The starting design was an antibody Fv that sat across the strands and adjoining loops of a bacterial coenzyme Q-binding protein COQ10 START domain-containing protein. Every structure and binding outcome described here was computed, not measured.

Target: MTEIRRSALLPYSSGIIYQLINDVESYPQYMDGCVGAEVLSRSEDLMEARLDLAKAGIKLSFITRNQLKHNRSVSLKLVDGPFDDLRGEWTLLALGDEACKVSLHLHFVLANSLVGAATKQLFNSVANNLVDALVKRANAQYGK

Starting design: VH: EVTLKESGPALVKPTQTLTLTCTFSGFSLTKSNVGVGWIRQPPGKALEWLANIYSSDSKLYNPSLKNRLTISKDTSKNQVVLTMTNMDPVDTATYYCARTRYAFLLVWGQGTMVTVSS VL: DIQMTQSPSSLSASVGDRVTITCLASEDIGELLAWYQQKPGKAPKLLIYAVSDLQSGVPSRFSGSGSGTDYTLTISSLQPEDFATYYCQQGLKGTITFGGGTKVEIK

With each chain numbered sequentially, VH Asn33, Tyr54, Arg101 and Tyr102 gathered around the target stretch from Leu78 to Asp84, while VL Asp28 and Lys93 met target Lys59 and Arg50. This design served as the first running best.

The first trial changed VL Asp28 to Tyr. The aspartate had packed against target Lys59, forming a salt bridge and a backbone hydrogen bond. For this variant, predicted affinity declined sharply. No reliable pose emerged, but the loss of the charge pair was a plausible cause.

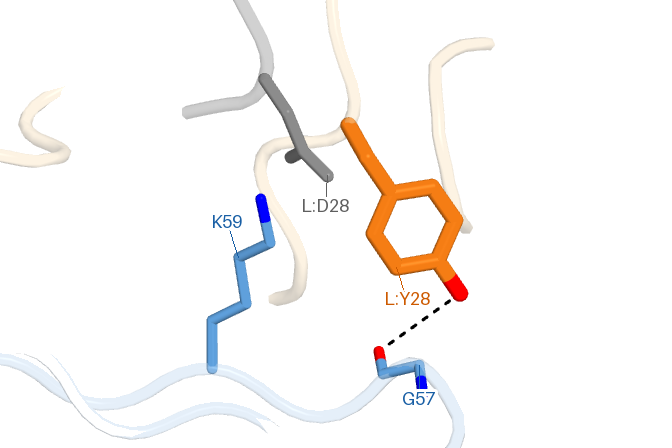
VL Asp28 to Tyr near target Gly57 and Lys59, with the old side chain gray, the new one orange and target residues blue. In every panel, a dashed line is a polar contact in that particular model; the text counts only contacts that most of the models share.

The second trial combined VH Tyr54 to Pro with VH Tyr102 to His. Tyr54 had rested on target Val79 and Asp80; Tyr102 had covered target Gly81 and Pro82 and hydrogen-bonded to Ser61 and Asp80. According to the model, the pair likely diminished binding greatly. The binder could not be placed with confidence, perhaps because two broad packing surfaces had shrunk at once.

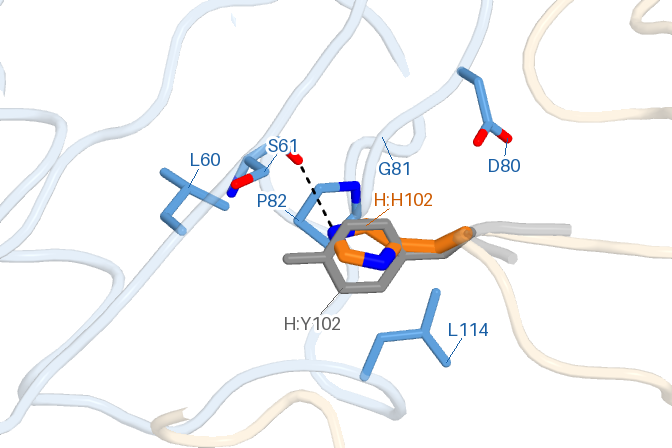
VH Tyr102 to His near target Ser61, Asp80, Gly81 and Pro82.

The third trial paired VH Ser58 to Gln with VL Asp28 to Tyr. The serine had hydrogen-bonded to target Glu48 and Arg65, and the aspartate had held Lys59. Following these edits, the target was expected to be bound far worse than by the running best. The pose was uncertain, and since the tyrosine alone had been very costly, little could be inferred about glutamine.

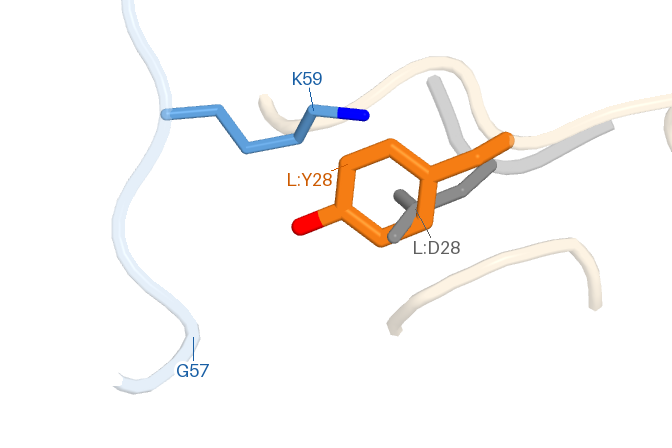
VL Asp28 to Tyr, laid onto the earlier design's pose, near target Gly57 and Lys59.

The fourth trial made VH Ser58 to Ile and VL Ile29 to Arg, replacing the same serine and a residue that grazed target Lys59. The predicted consequence was weakened binding. No dependable contacts were available, though isoleucine lacked the serine's hydroxyl and arginine may have been repelled by the lysine.

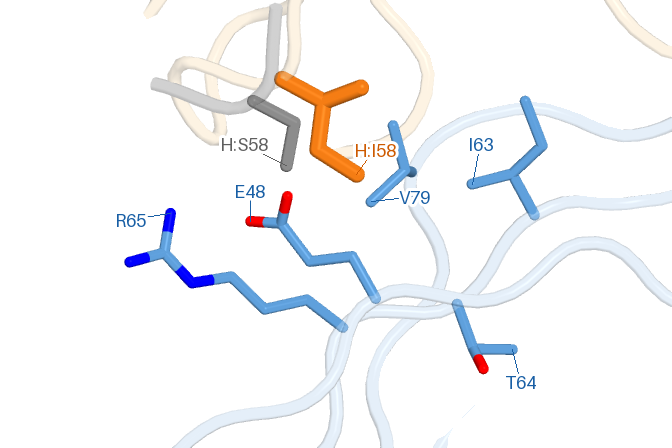
VH Ser58 to Ile near target Glu48, Ile63, Arg65 and Val79.

The fifth trial changed VL Leu92 to Phe, where leucine had only brushed target Ser61. Modelled binding rose markedly, and this variant became the running best. The ring lay against target Val35, Asp52, Lys59 and Leu60, probably filling space that leucine had left open. Contacts shifted elsewhere too: VH Tyr54 reached target Ile63, while VH Arg101 lost its salt bridge to target Asp84.

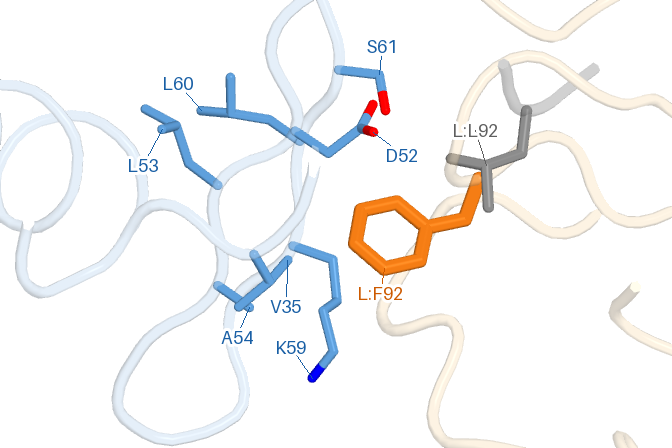
VL Leu92 to Phe near target Val35, Asp52, Lys59 and Leu60.

The sixth trial introduced VH Ser32 to Leu and VL Lys93 to Glu. The serine had touched target Leu78 and Val79; the lysine had leaned on target Asp52, its backbone bonded to Ser61. Computed affinity declined steeply. With no trustworthy pose, crowding by leucine and repulsion between glutamate and target Asp52 both remained possible.

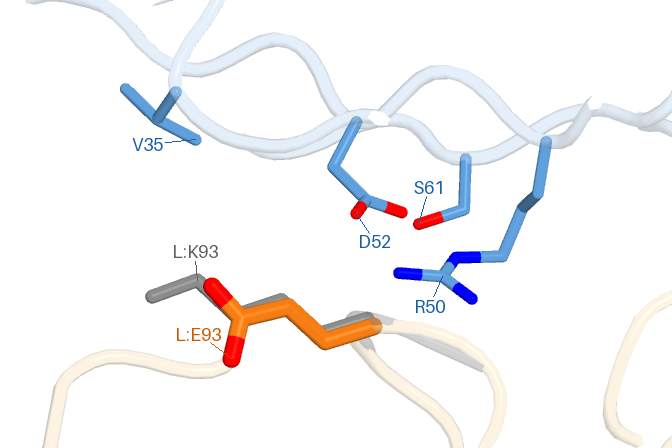
VL Lys93 to Glu near target Val35, Arg50, Asp52 and Ser61.

The seventh trial joined VH Ser58 to Met with VL Asp28 to Arg, replacing the partners of target Glu48 and Lys59. The model suggested that this greatly diminished binding. Methionine packed against target Leu40, Glu48, Ile63 and Val79, but VH Ser32 and Tyr54 lost packing, and arginine scarcely met the target. Exchanging a salt bridge for like charges probably contributed.

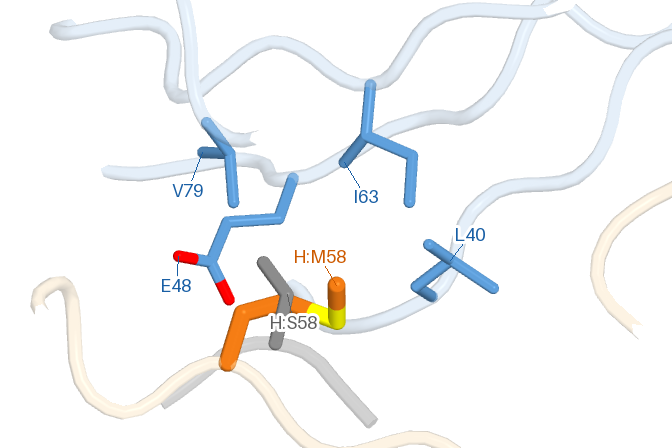
VH Ser58 to Met near target Leu40, Glu48, Ile63 and Val79.

The eighth trial changed VL Glu31 to Asn, where glutamate had hydrogen-bonded to the backbone of target Gly116. The target was predicted to be bound about as well as by the running best, and the edit was not kept. Asparagine bonded to the backbone of target Leu114 instead, apparently an even exchange that required no charge.

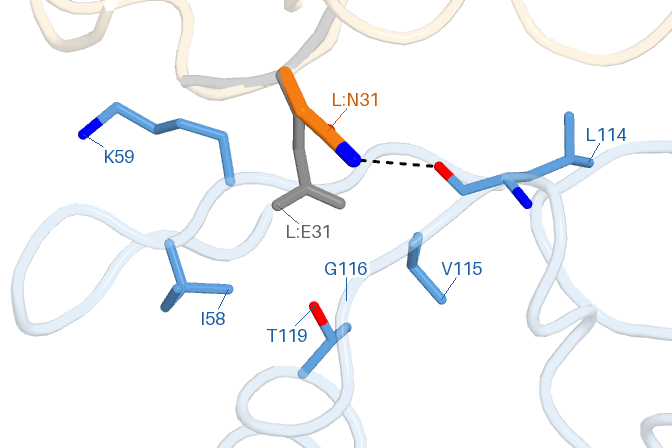
VL Glu31 to Asn near target Leu114, Val115 and Gly116.

The ninth trial made VH Asn33 to Met and VL Ile29 to Trp. The asparagine had hydrogen-bonded to the target backbone at Val79, Gly81 and Phe83, whereas the isoleucine had hardly reached Lys59. The computed result was much weaker binding. Both replacements found packing, methionine around target Leu78 and tryptophan around Val35 and Lys59, but the asparagine's hydrogen bonds vanished. Added bulk seemed a poor substitute for them, although neither edit was tested alone.

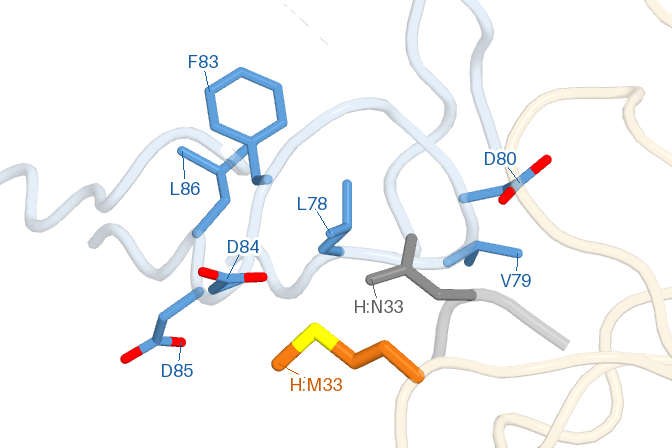
VH Asn33 to Met near target Leu78, Val79, Phe83 and Asp84.

The tenth trial combined VH Arg101 to Lys with VL Gly94 to Arg. Arg101 had bonded to the backbone of target Gly81 and rested on Leu114; the glycine had skimmed target Arg50, Asp52 and Ser61. Predicted binding dropped heavily. The new arginine formed a salt bridge with target Asp80, but lay against positively charged Arg50, and the lysine kept only faint contact. Either the like charges or the lost backbone bond could have been responsible.

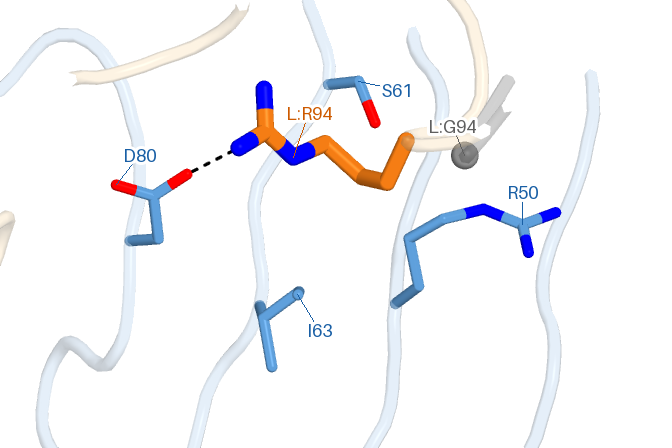
VL Gly94 to Arg near target Arg50, Ser61, Ile63 and Asp80.

The eleventh trial paired VL Phe92 to His with VL Gly94 to Lys, altering the ring on target Val35, Asp52, Lys59 and Leu60 and the glycine near Arg50. Modelled affinity declined sharply. No pose was convincing, but a smaller, more polar ring may have packed less well, and a long cation again occupied the glycine's place.

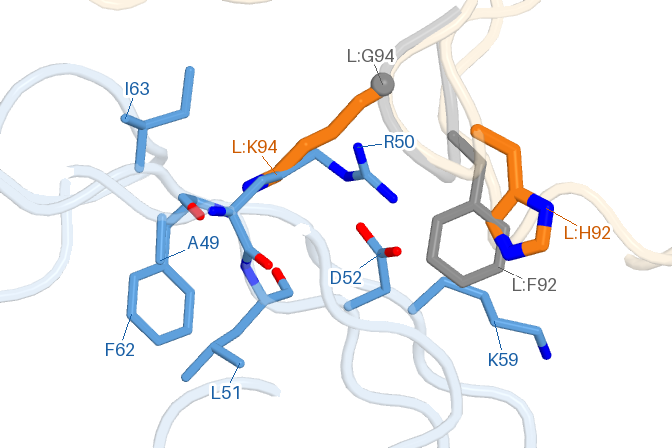
VL Phe92 to His and Gly94 to Lys, laid onto the earlier design's pose, near target Arg50, Asp52 and Lys59.

The twelfth trial made VH Ser32 to Ala and VH Asp57 to Gly. The serine had contacted target Leu78 and Val79, and the aspartate had just reached Glu48. By the model's account, the pair likely enhanced binding, and both edits were carried forward. Alanine still touched target Leu78, and no new contact explained the gain. Removing an acid near target Glu48 may have helped.

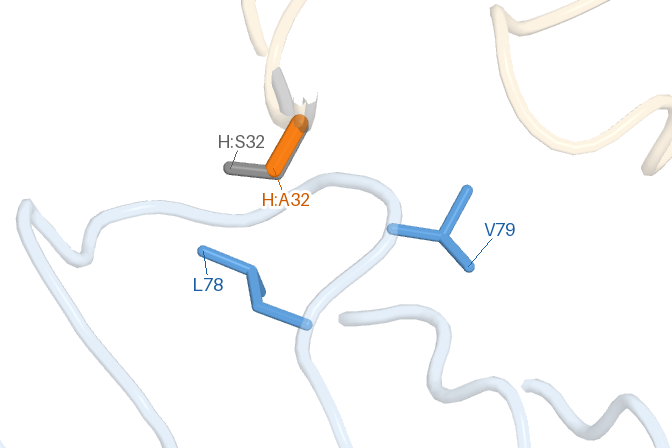
VH Ser32 to Ala near target Leu78 and Val79.

The thirteenth trial brought VH Ser58 to Ala and VL Asp53 to Asn. The serine had hydrogen-bonded to target Glu48, while the aspartate had grazed Ser113. The target was expected to be bound better than by the running best, which this variant replaced. Alanine made only light contact, and asparagine bonded to the backbone of target Ser113. An amide can donate a hydrogen bond where a carboxylate cannot, a possible advantage, but the credit could not be divided.

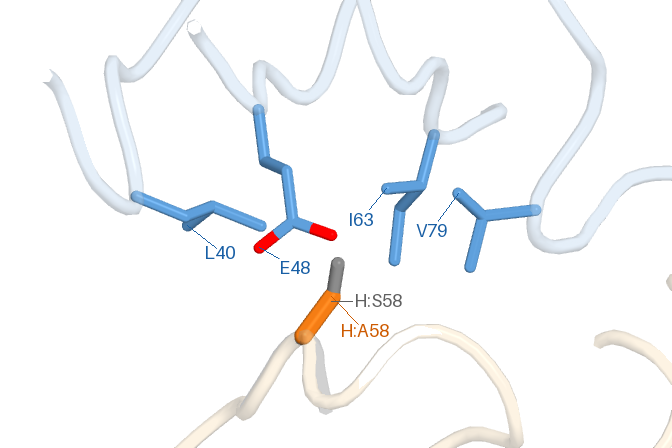
VH Ser58 to Ala near target Leu40, Glu48, Ile63 and Val79.

The fourteenth trial combined VH Ala58 to Ser with VH Leu60 to Asp. The alanine had sat lightly by target Glu48, Ile63 and Val79, and the leucine had packed against Leu40 and Ile63. The predicted consequence was weaker binding. Serine regained its bond to target Glu48; aspartate paired with target Arg50 but came close to Glu38. Repulsion and lost hydrophobic packing probably outweighed the new bonds.

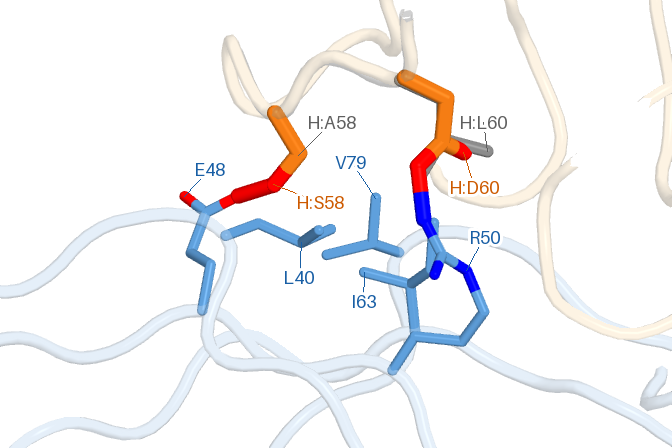
VH Leu60 to Asp and Ala58 to Ser near target Leu40, Glu48, Arg50 and Ile63.

The fifteenth trial made VL Glu31 to His and VL Lys93 to Phe. The glutamate had engaged target Val115 and Gly116, and the lysine Asp52 and Ser61. Computed binding stayed about level, and neither edit was kept. Histidine lay on target Val115 and Gly116, and phenylalanine on Val35 and Asp52, so packing may have offset the lost hydrogen bonds.

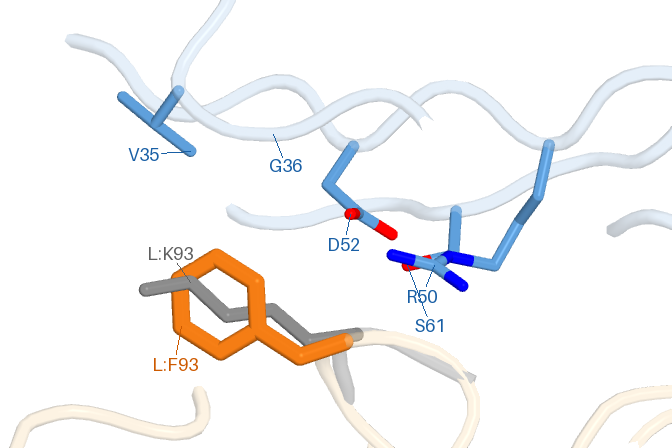
VL Lys93 to Phe near target Val35, Asp52 and Ser61.

The best design overall came from the thirteenth trial and was predicted to bind far better than the start, with a confidently modelled interface. It carried VH Ala32, Gly57 and Ala58 together with VL Asn53 and Phe92.

Final design: VH: EVTLKESGPALVKPTQTLTLTCTFSGFSLTKANVGVGWIRQPPGKALEWLANIYSSGAKLYNPSLKNRLTISKDTSKNQVVLTMTNMDPVDTATYYCARTRYAFLLVWGQGTMVTVSS VL: DIQMTQSPSSLSASVGDRVTITCLASEDIGELLAWYQQKPGKAPKLLIYAVSNLQSGVPSRFSGSGSGTDYTLTISSLQPEDFATYYCQQGFKGTITFGGGTKVEIK

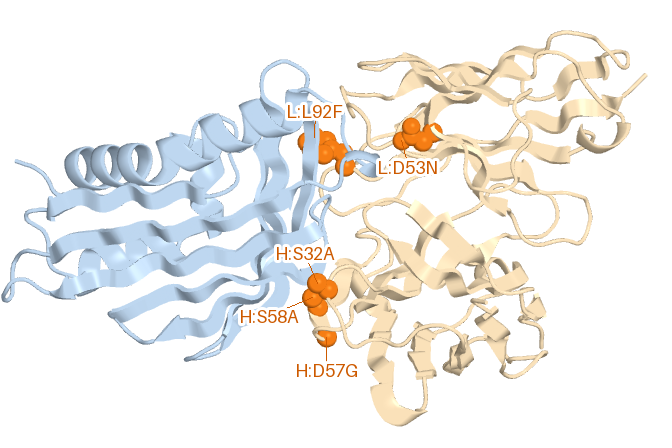
The final complex, with the target pale blue, the binder pale orange and side chains that differ from the start as orange spheres.

For this target, the predictions favored hydrogen bonds to its exposed backbone from VH Asn33, Arg101 and Tyr102, supported by aromatic packing from VH Tyr54 and a hydrophobic residue at VH 60. The clearest preferences, each isolated by a single edit, were an acid at VL 28 facing target Lys59 and phenylalanine at VL 92. Paired edits pointed less firmly to small residues at VH 32, 57 and 58 and an amide at VL 53, while VL 31 tolerated other polar side chains. The predictions disfavored variants with bulk at VH 58, long cations at VL 94 or acids beside the target's own acids, and those that gained packing at the expense of the polar anchors at VH 33 and VL 28.